# Nanobody substitutions against a bacterial ParB-like nuclease family protein

Target, a ParB-like nuclease family protein: MRVLGASSEDEMVACFLRGELASRRFGPKLRSHLAVGEERLLARPDLADEGANRARRALLAATRGYGENRDLFENFPTGVTWIRALLSNEEASGVRYIDYSYWIELSGGSRRPTDAAKRIRAGLRAFEVPNEPFLEAADARSGFPPLILVGERRDELVCLEGNLRLTAYALAGFPADIECLVGTAPAMRRWAR

Starting nanobody, numbered sequentially along the chain: EVQLLESGGGLVQAGDSLRLSCAASGRTSRRYVMGWFRQAPGKEREFVAAIPGFDIMDYYADSVKGRFTISRDNAKNTVYLQMNSLKPEDTAIYYCAAFITANSNSNGYRIKYSYWGQGTQVTVSS

Modelled complex:
Amino acid sequence: MRVLGASSEDEMVACFLRGELASRRFGPKLRSHLAVGEERLLARPDLADEGANRARRALLAATRGYGENRDLFENFPTGVTWIRALLSNEEASGVRYIDYSYWIELSGGSRRPTDAAKRIRAGLRAFEVPNEPFLEAADARSGFPPLILVGERRDELVCLEGNLRLTAYALAGFPADIECLVGTAPAMRRWAR
Amino acid sequence: EVQLLESGGGLVQAGDSLRLSCAASGRTSRRYVMGWFRQAPGKEREFVAAIPGFDIMDYYADSVKGRFTISRDNAKNTVYLQMNSLKPEDTAIYYCAAFITANSNSNGYRIKYSYWGQGTQVTVSS
Repeated sequence: MRVLGASSEDEMVACFLRGELASRRFGPKLRSHLAVGEERLLARPDLADEGANRARRALLAATRGYGENRDLFENFPTGVTWIRALLSNEEASGVRYIDYSYWIELSGGSRRPTDAAKRIRAGLRAFEVPNEPFLEAADARSGFPPLILVGERRDELVCLEGNLRLTAYALAGFPADIECLVGTAPAMRRWAR
Repeated sequence: EVQLLESGGGLVQAGDSLRLSCAASGRTSRRYVMGWFRQAPGKEREFVAAIPGFDIMDYYADSVKGRFTISRDNAKNTVYLQMNSLKPEDTAIYYCAAFITANSNSNGYRIKYSYWGQGTQVTVSS
């Protein structure tokens, strides 16, 4: 991977929430927690504003269990080191989906986006869930936010946020390098299994 | 072993709203897929909606899009189906389902389970 610079947990939280705002499932829930005028917390985050950083952390806590050891962030470690990076197509094809039943089934057990893409092209569905959002995303790939990837080491990464986008890239054949935030910690193995 | 208990069904008139609940108990995981299916008299069971733990899996059958909303309360281990603007065509037994696929080892070997509730009747009169 090509390292673009250092990042932070607060940048990860802001990036997560921006990606989630576009989500059909989580966007409405996220909006229901926003007060009038709070949309600017997500659109153009000021990471130097500690009050805004606390508000974003609280929002992710309420919606996904961040910092409360529950839901998506159950067993998520503290002391994570974050970087901004570009992944090549070979590196991105090596990223595994989150260890959730849908993504295991979609990929035929491997949790690899290339295997999921093959199955989608063959018309196979995980749990009868339609694949149209992946196909639509693969066609409209411009403007995707960075993926959020985590692991014990940088060469064994699991997708924390952006599994749909990762699948869309695989369906498109990984046509360009992929922007990501990469978080590593020794204890990440508990989460990024 | 997961046990699923649906509730909230009943008789309503066209245009009414109804909220179904599915309480999950036993060995549950936030990593599995929850969904709603329905079976009308003389028809095959059909997909209605699914809610997994991801940003893409909030899916609806075309016949219910814009009218039905699936949601999950992880603290109560309960999934809901909010059904608005009900039509006589929505009359069916509604089933909650939980689907678990896991790797049995590091080789990606999968083990699959599906669990189904007993169903709750929804009847929409014209």

All structures and binding effects here were predicted from computer models of the interface, and none was measured.

## R110K

R110, in the binder's CDR3, formed a salt bridge with target E105, hydrogen-bonded to the G108 backbone and lay against G108 and G109, near the like-charged R119. Following R110K, the target was predicted to be bound worse than by the starting design. Lysine kept only the salt bridge, suggesting that arginine's broad guanidinium group contributed more than charge. R110 was retained.

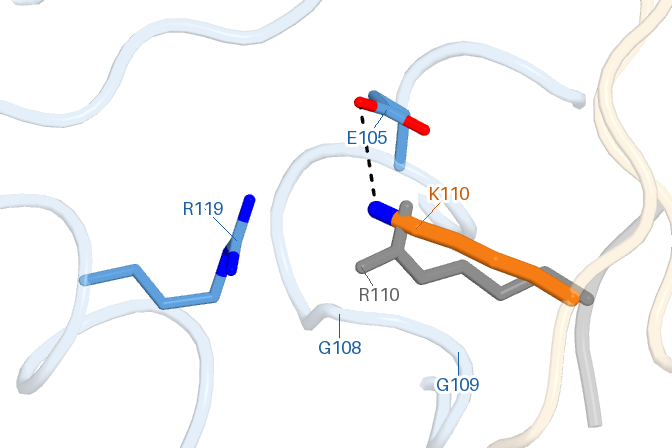
R110K near target E105, G108, G109 and R119, with the old side chain gray, the new one orange and target residues blue. Only one of the repeated predictions is pictured each time, with dashes for its possible hydrogen bonds; the discussion ignores those that don't recur across predictions.

## M57Y

Binder M57, in CDR2, had no consistent contact with the target. When M57Y was introduced, predicted binding improved. The tyrosine packed against target V129 and P133 and hydrogen-bonded to the P130 backbone. A ring with a polar tip probably suited this patch of nonpolar side chains and accessible backbone. This mutant became the best design so far.

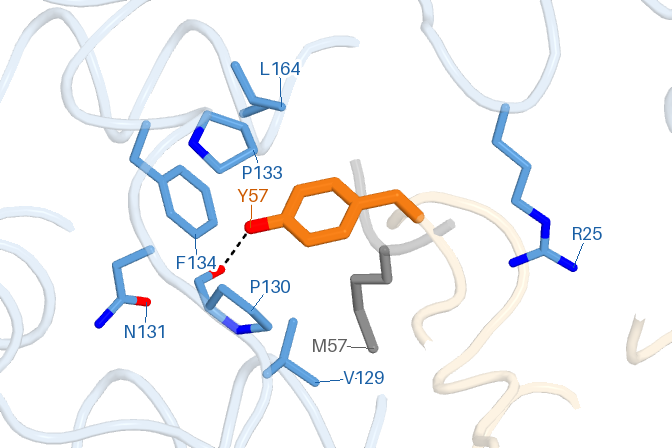
M57Y with target residues including V129, P130 and P133.

## F99Y

The binder's CDR3 residue F99 rested against target F127. Introducing F99Y lowered predicted binding relative to the best design so far. The F127 contact persisted, and binder R31 gained a hydrogen bond to the target's D99 backbone. The added hydroxyl may have been poorly accommodated at a nonpolar contact, so F99 stayed.

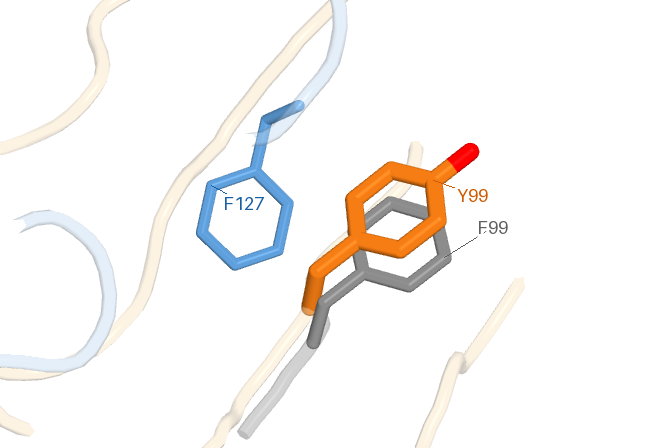
F99Y beside target F127.

## F99I

The next mutant replaced the same ring facing target F127 with a branched aliphatic side chain. The F99I variant was predicted to bind far less tightly than the best design so far, and was dropped. Modelling gave no reliable bound arrangement, so new contacts could not be assigned. Hydrophobicity alone was apparently no substitute for phenylalanine's shape.

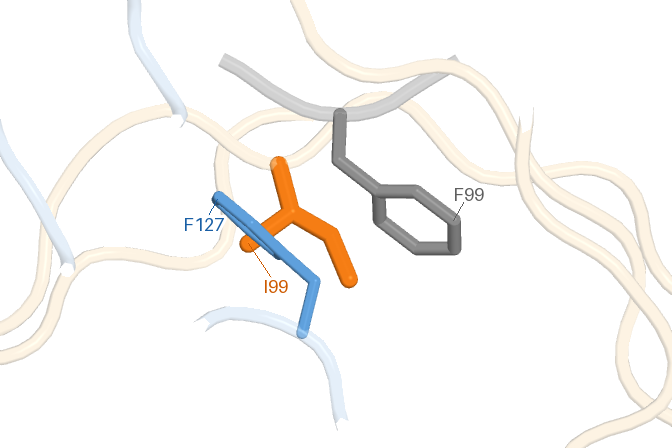
F99I with target F127.

## P52F

In the binder's CDR2, P52 touched target Y102 and V129. The binder with P52F was expected to bind less avidly than the best design so far. Phenylalanine reached the same two residues, but binder I56 lost target F134, while R31 and R110 gained hydrogen bonds to the target backbone. Proline may have held CDR2 in a useful shape, and it was kept.

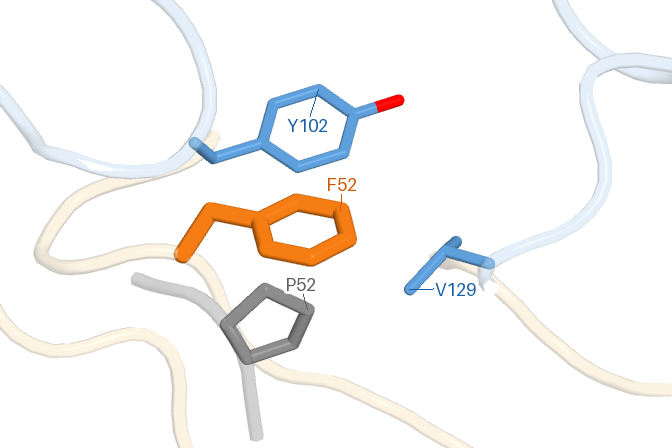
P52F near target Y102 and V129.

## T101Y

Binder T101, in CDR3, packed against target S101, I104 and E105, hydrogen-bonding to E105 and, through its backbone, to S101. Following T101Y, the target was predicted to be bound about as well as by the best design so far.

Tyrosine preserved those contacts and added target F127. Elsewhere, binder R110 traded its salt bridge with target E105 for one with D99, R31 and F47 gained contacts, and N103 and R110 lost contacts with target G109 and G108. Gains and losses may have cancelled, and the substitution was not adopted.

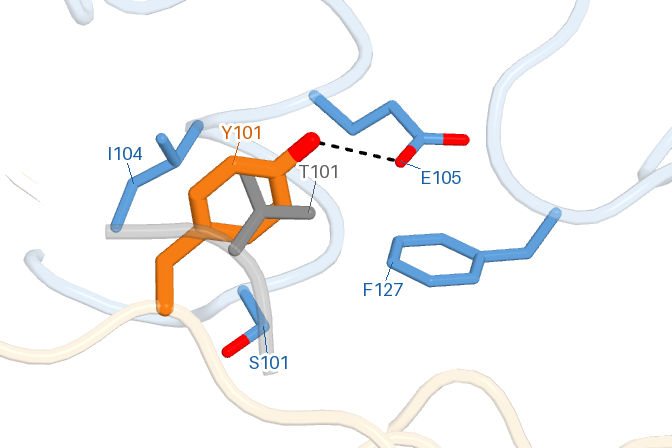
T101Y with target S101, I104, E105 and F127.

## Y32L

Binder Y32, in CDR1, only grazed target S101. When Y32L was introduced into the best design so far, predicted binding weakened. Leucine made no persistent target contact, but so marginal a loss hardly explained the result. The tyrosine, which was kept, may have supported the binder's own loops.

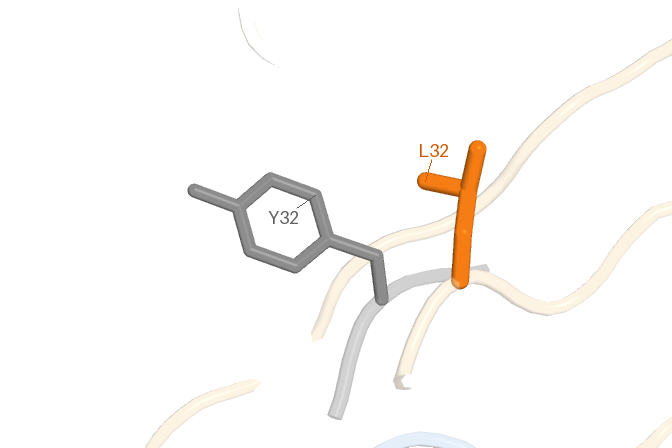
Y32L, with no target residue close enough to be drawn.

## I100L

The binder's I100, in CDR3, also made only glancing contact with target S101. Introducing I100L left predicted binding level with the best design so far. Leucine remained just as peripheral, while binder T101 lost its packing against target E105 and R31 gained a hydrogen bond to the D99 backbone. Either isomer seemed adequate, and I100 stayed.

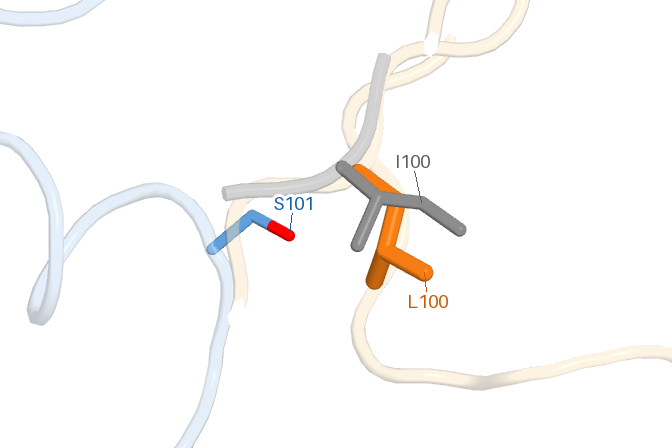
I100L beside target S101.

## V33L

Binder V33, in CDR1, lay against target F127. The V33L mutant was predicted to bind less tightly than the best design so far. Leucine touched both Y102 and F127, and binder Y59, N103 and R110 gained contacts. However, binder R30 lost target Y100, and R31 lost a backbone hydrogen bond to target S101. The longer side chain may have nudged CDR1 out of place, and V33 was retained.

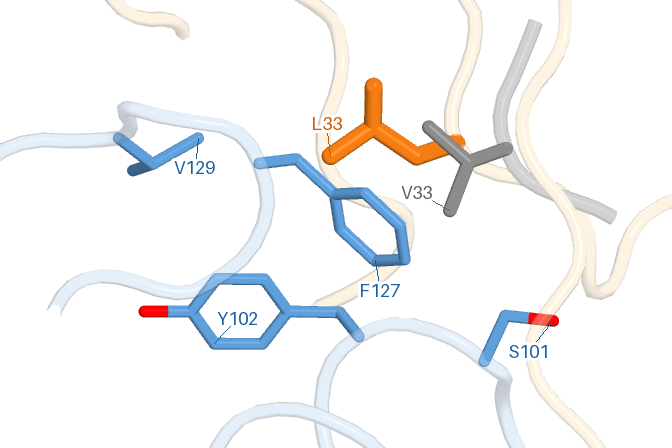
V33L among target S101, Y102, F127 and V129.

## Y59L

Y59, in the binder's CDR2, covered target E128, V129 and P130. The binder with Y59L was expected to bind less avidly than the best design so far. In a shifted pose, leucine met Y102, V129 and P133, binder F47 moved onto V129 and P130, and I56 lost target F134. The broad ring probably seated the binder better on this loop, so Y59 stayed.

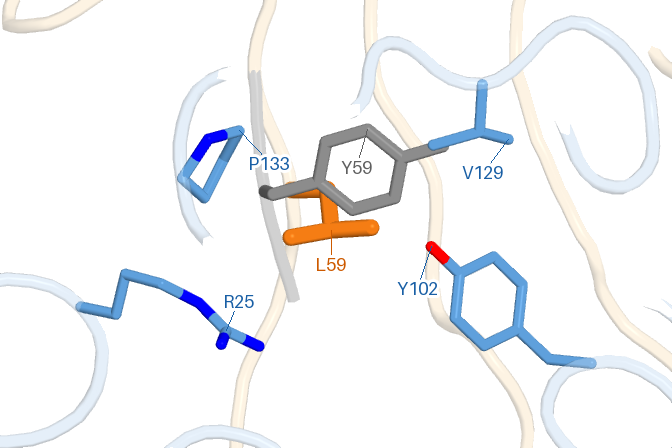
Y59L near target R25, Y102, V129 and P133, with the old binder laid onto the new pose.

## P52S

This mutant put a small polar residue in place of binder P52, which contacted target Y102 and V129. Following P52S, the target was predicted to be bound far worse than by the best design so far, and no dependable pose emerged. Serine, like phenylalanine, lacked proline's backbone constraint, and it also offered little nonpolar surface, which could explain the larger decline. It was discarded.

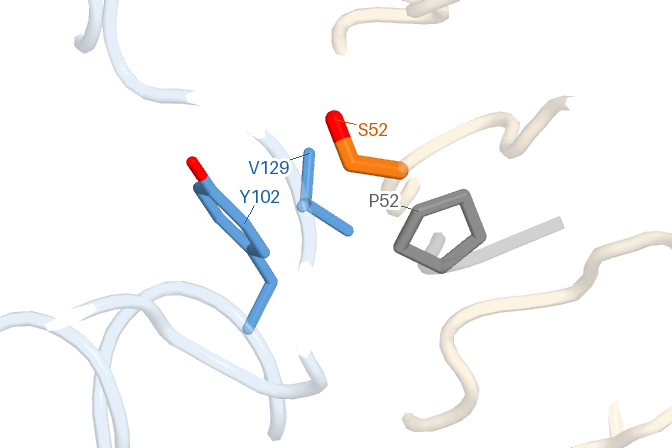
P52S with target Y102 and V129.

## R31K

Binder R31, in CDR1, packed and formed a salt bridge with target D99, made backbone hydrogen bonds with S101 and sat near the like-charged R193. When R31K was introduced into the best design so far, predicted binding improved. Lysine kept the salt bridge and hydrogen bonds, still near R193, but packed against Y100 instead of D99. The slimmer cation perhaps fitted better, although the contacts changed little. R31K was carried forward with M57Y.

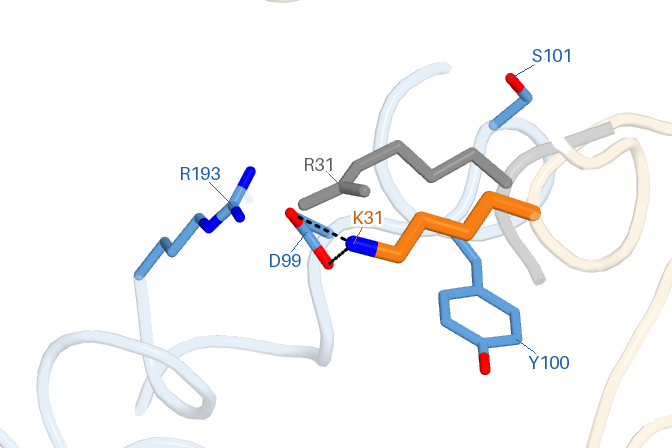
R31K with target D99, Y100, S101 and R193.

## F54G

The binder's F54, in CDR2, packed against target F16, R64, L72, I98 and Y100. Introducing F54G raised predicted binding above that of the best design so far. The ring's contacts vanished and binder P52 lost target V129, but the backbones of both G54 and P52 now hydrogen-bonded to target R25. Glycine's small size and flexibility may have let the loop settle against that arginine. The new best design carried R31K/F54G/M57Y.

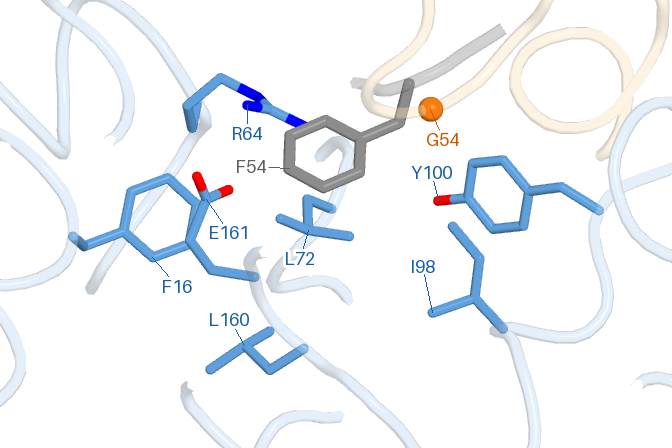
F54G among target residues including F16, R64, L72, I98 and Y100.

## F99D

Here a carboxylate replaced binder F99, still the partner of target F127. The F99D variant was predicted to bind far less tightly than the best design so far. Aspartate still touched F127, but binder T101 lost target S101 and I104, despite new contacts from K31 and V33. As with tyrosine and isoleucine, the likely problem was the loss of a plain nonpolar ring, here compounded by charge. F99 was kept.

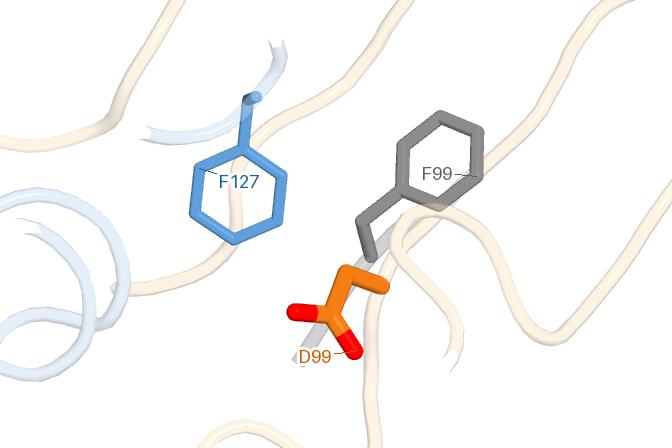
F99D beside target F127.

## A102S

Binder A102, in CDR3, just brushed target I104. The binder with A102S was expected to bind about as avidly as the best design so far. Serine's contact was equally faint, so its hydroxyl probably had little to gain or disturb. The substitution was not carried forward.

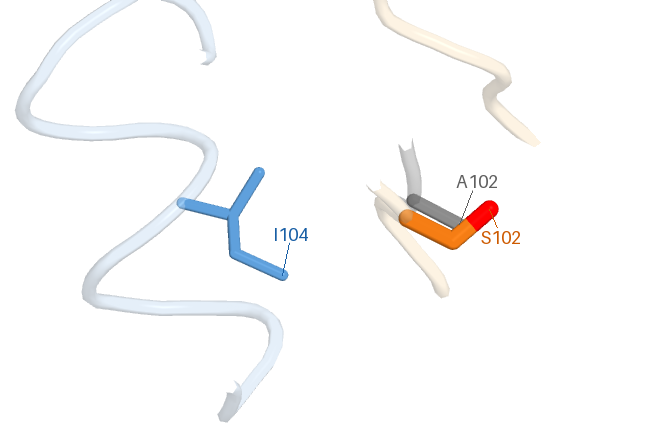
A102S near target I104.

## Y32R

This substitution placed a positive charge at binder Y32, which sat at the fringe of target S101. Following Y32R, the target was predicted to be bound far worse than by the best design so far. Arginine hardly reached S101, while binder T101 lost its hydrogen bonds to target S101 and E105 and its packing against E105. Together with Y32L, this suggested that the tyrosine helped organize the neighboring loops. It was retained.

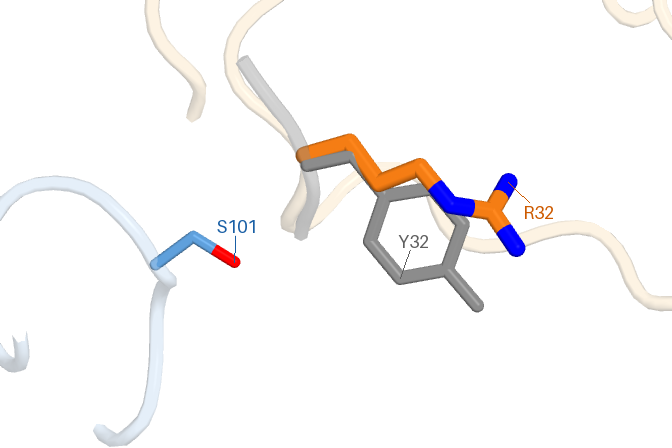
Y32R beside target S101.

## The final design

The best design overall was R31K/F54G/M57Y, predicted to bind far better than the starting nanobody, with a confidently modelled interface.

Final sequence: EVQLLESGGGLVQAGDSLRLSCAASGRTSRKYVMGWFRQAPGKEREFVAAIPGGDIYDYYADSVKGRFTISRDNAKNTVYLQMNSLKPEDTAIYYCAAFITANSNSNGYRIKYSYWGQGTQVTVSS

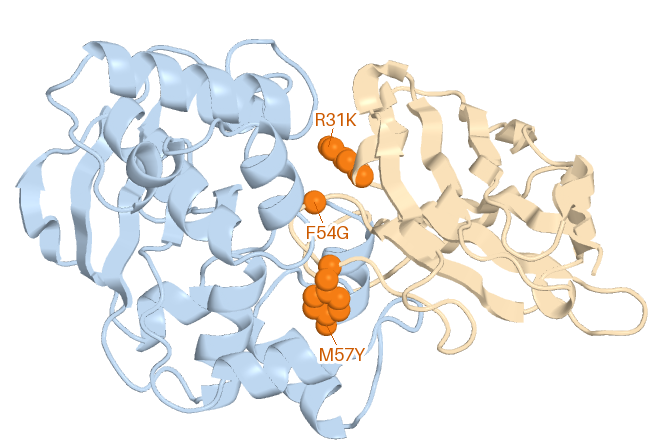
The final complex, with the target pale blue, the binder pale orange and side chains differing from the start as orange spheres.

## What this target wants from a binder

The predictions favored aromatic cover for the target's F127–P133 stretch: binder F99 against F127, and Y57 and Y59 around V129 and P130. In CDR2 they favored proline at 52 and glycine at 54, whose backbones bonded to target R25, while I56 packed against target Y102, W103 and F134. In CDR1 they favored lysine at 31 facing target D99, tyrosine at 32 and compact valine at 33.

In CDR3, arginine was preferred to lysine at 110, where it joined binder T101 and K112 around target E105. Positions 100, 101 and 102 each tolerated the one substitution tried, without predicted gain.

The models argued against replacing binder F99, P52, Y32 or Y59 with the residues tested, especially F99I, F99D, P52S and Y32R, and against lengthening V33. Contacts alone were a poor guide: removing the well-packed F54 improved predicted binding, whereas replacing the nearly contact-free Y32 weakened it.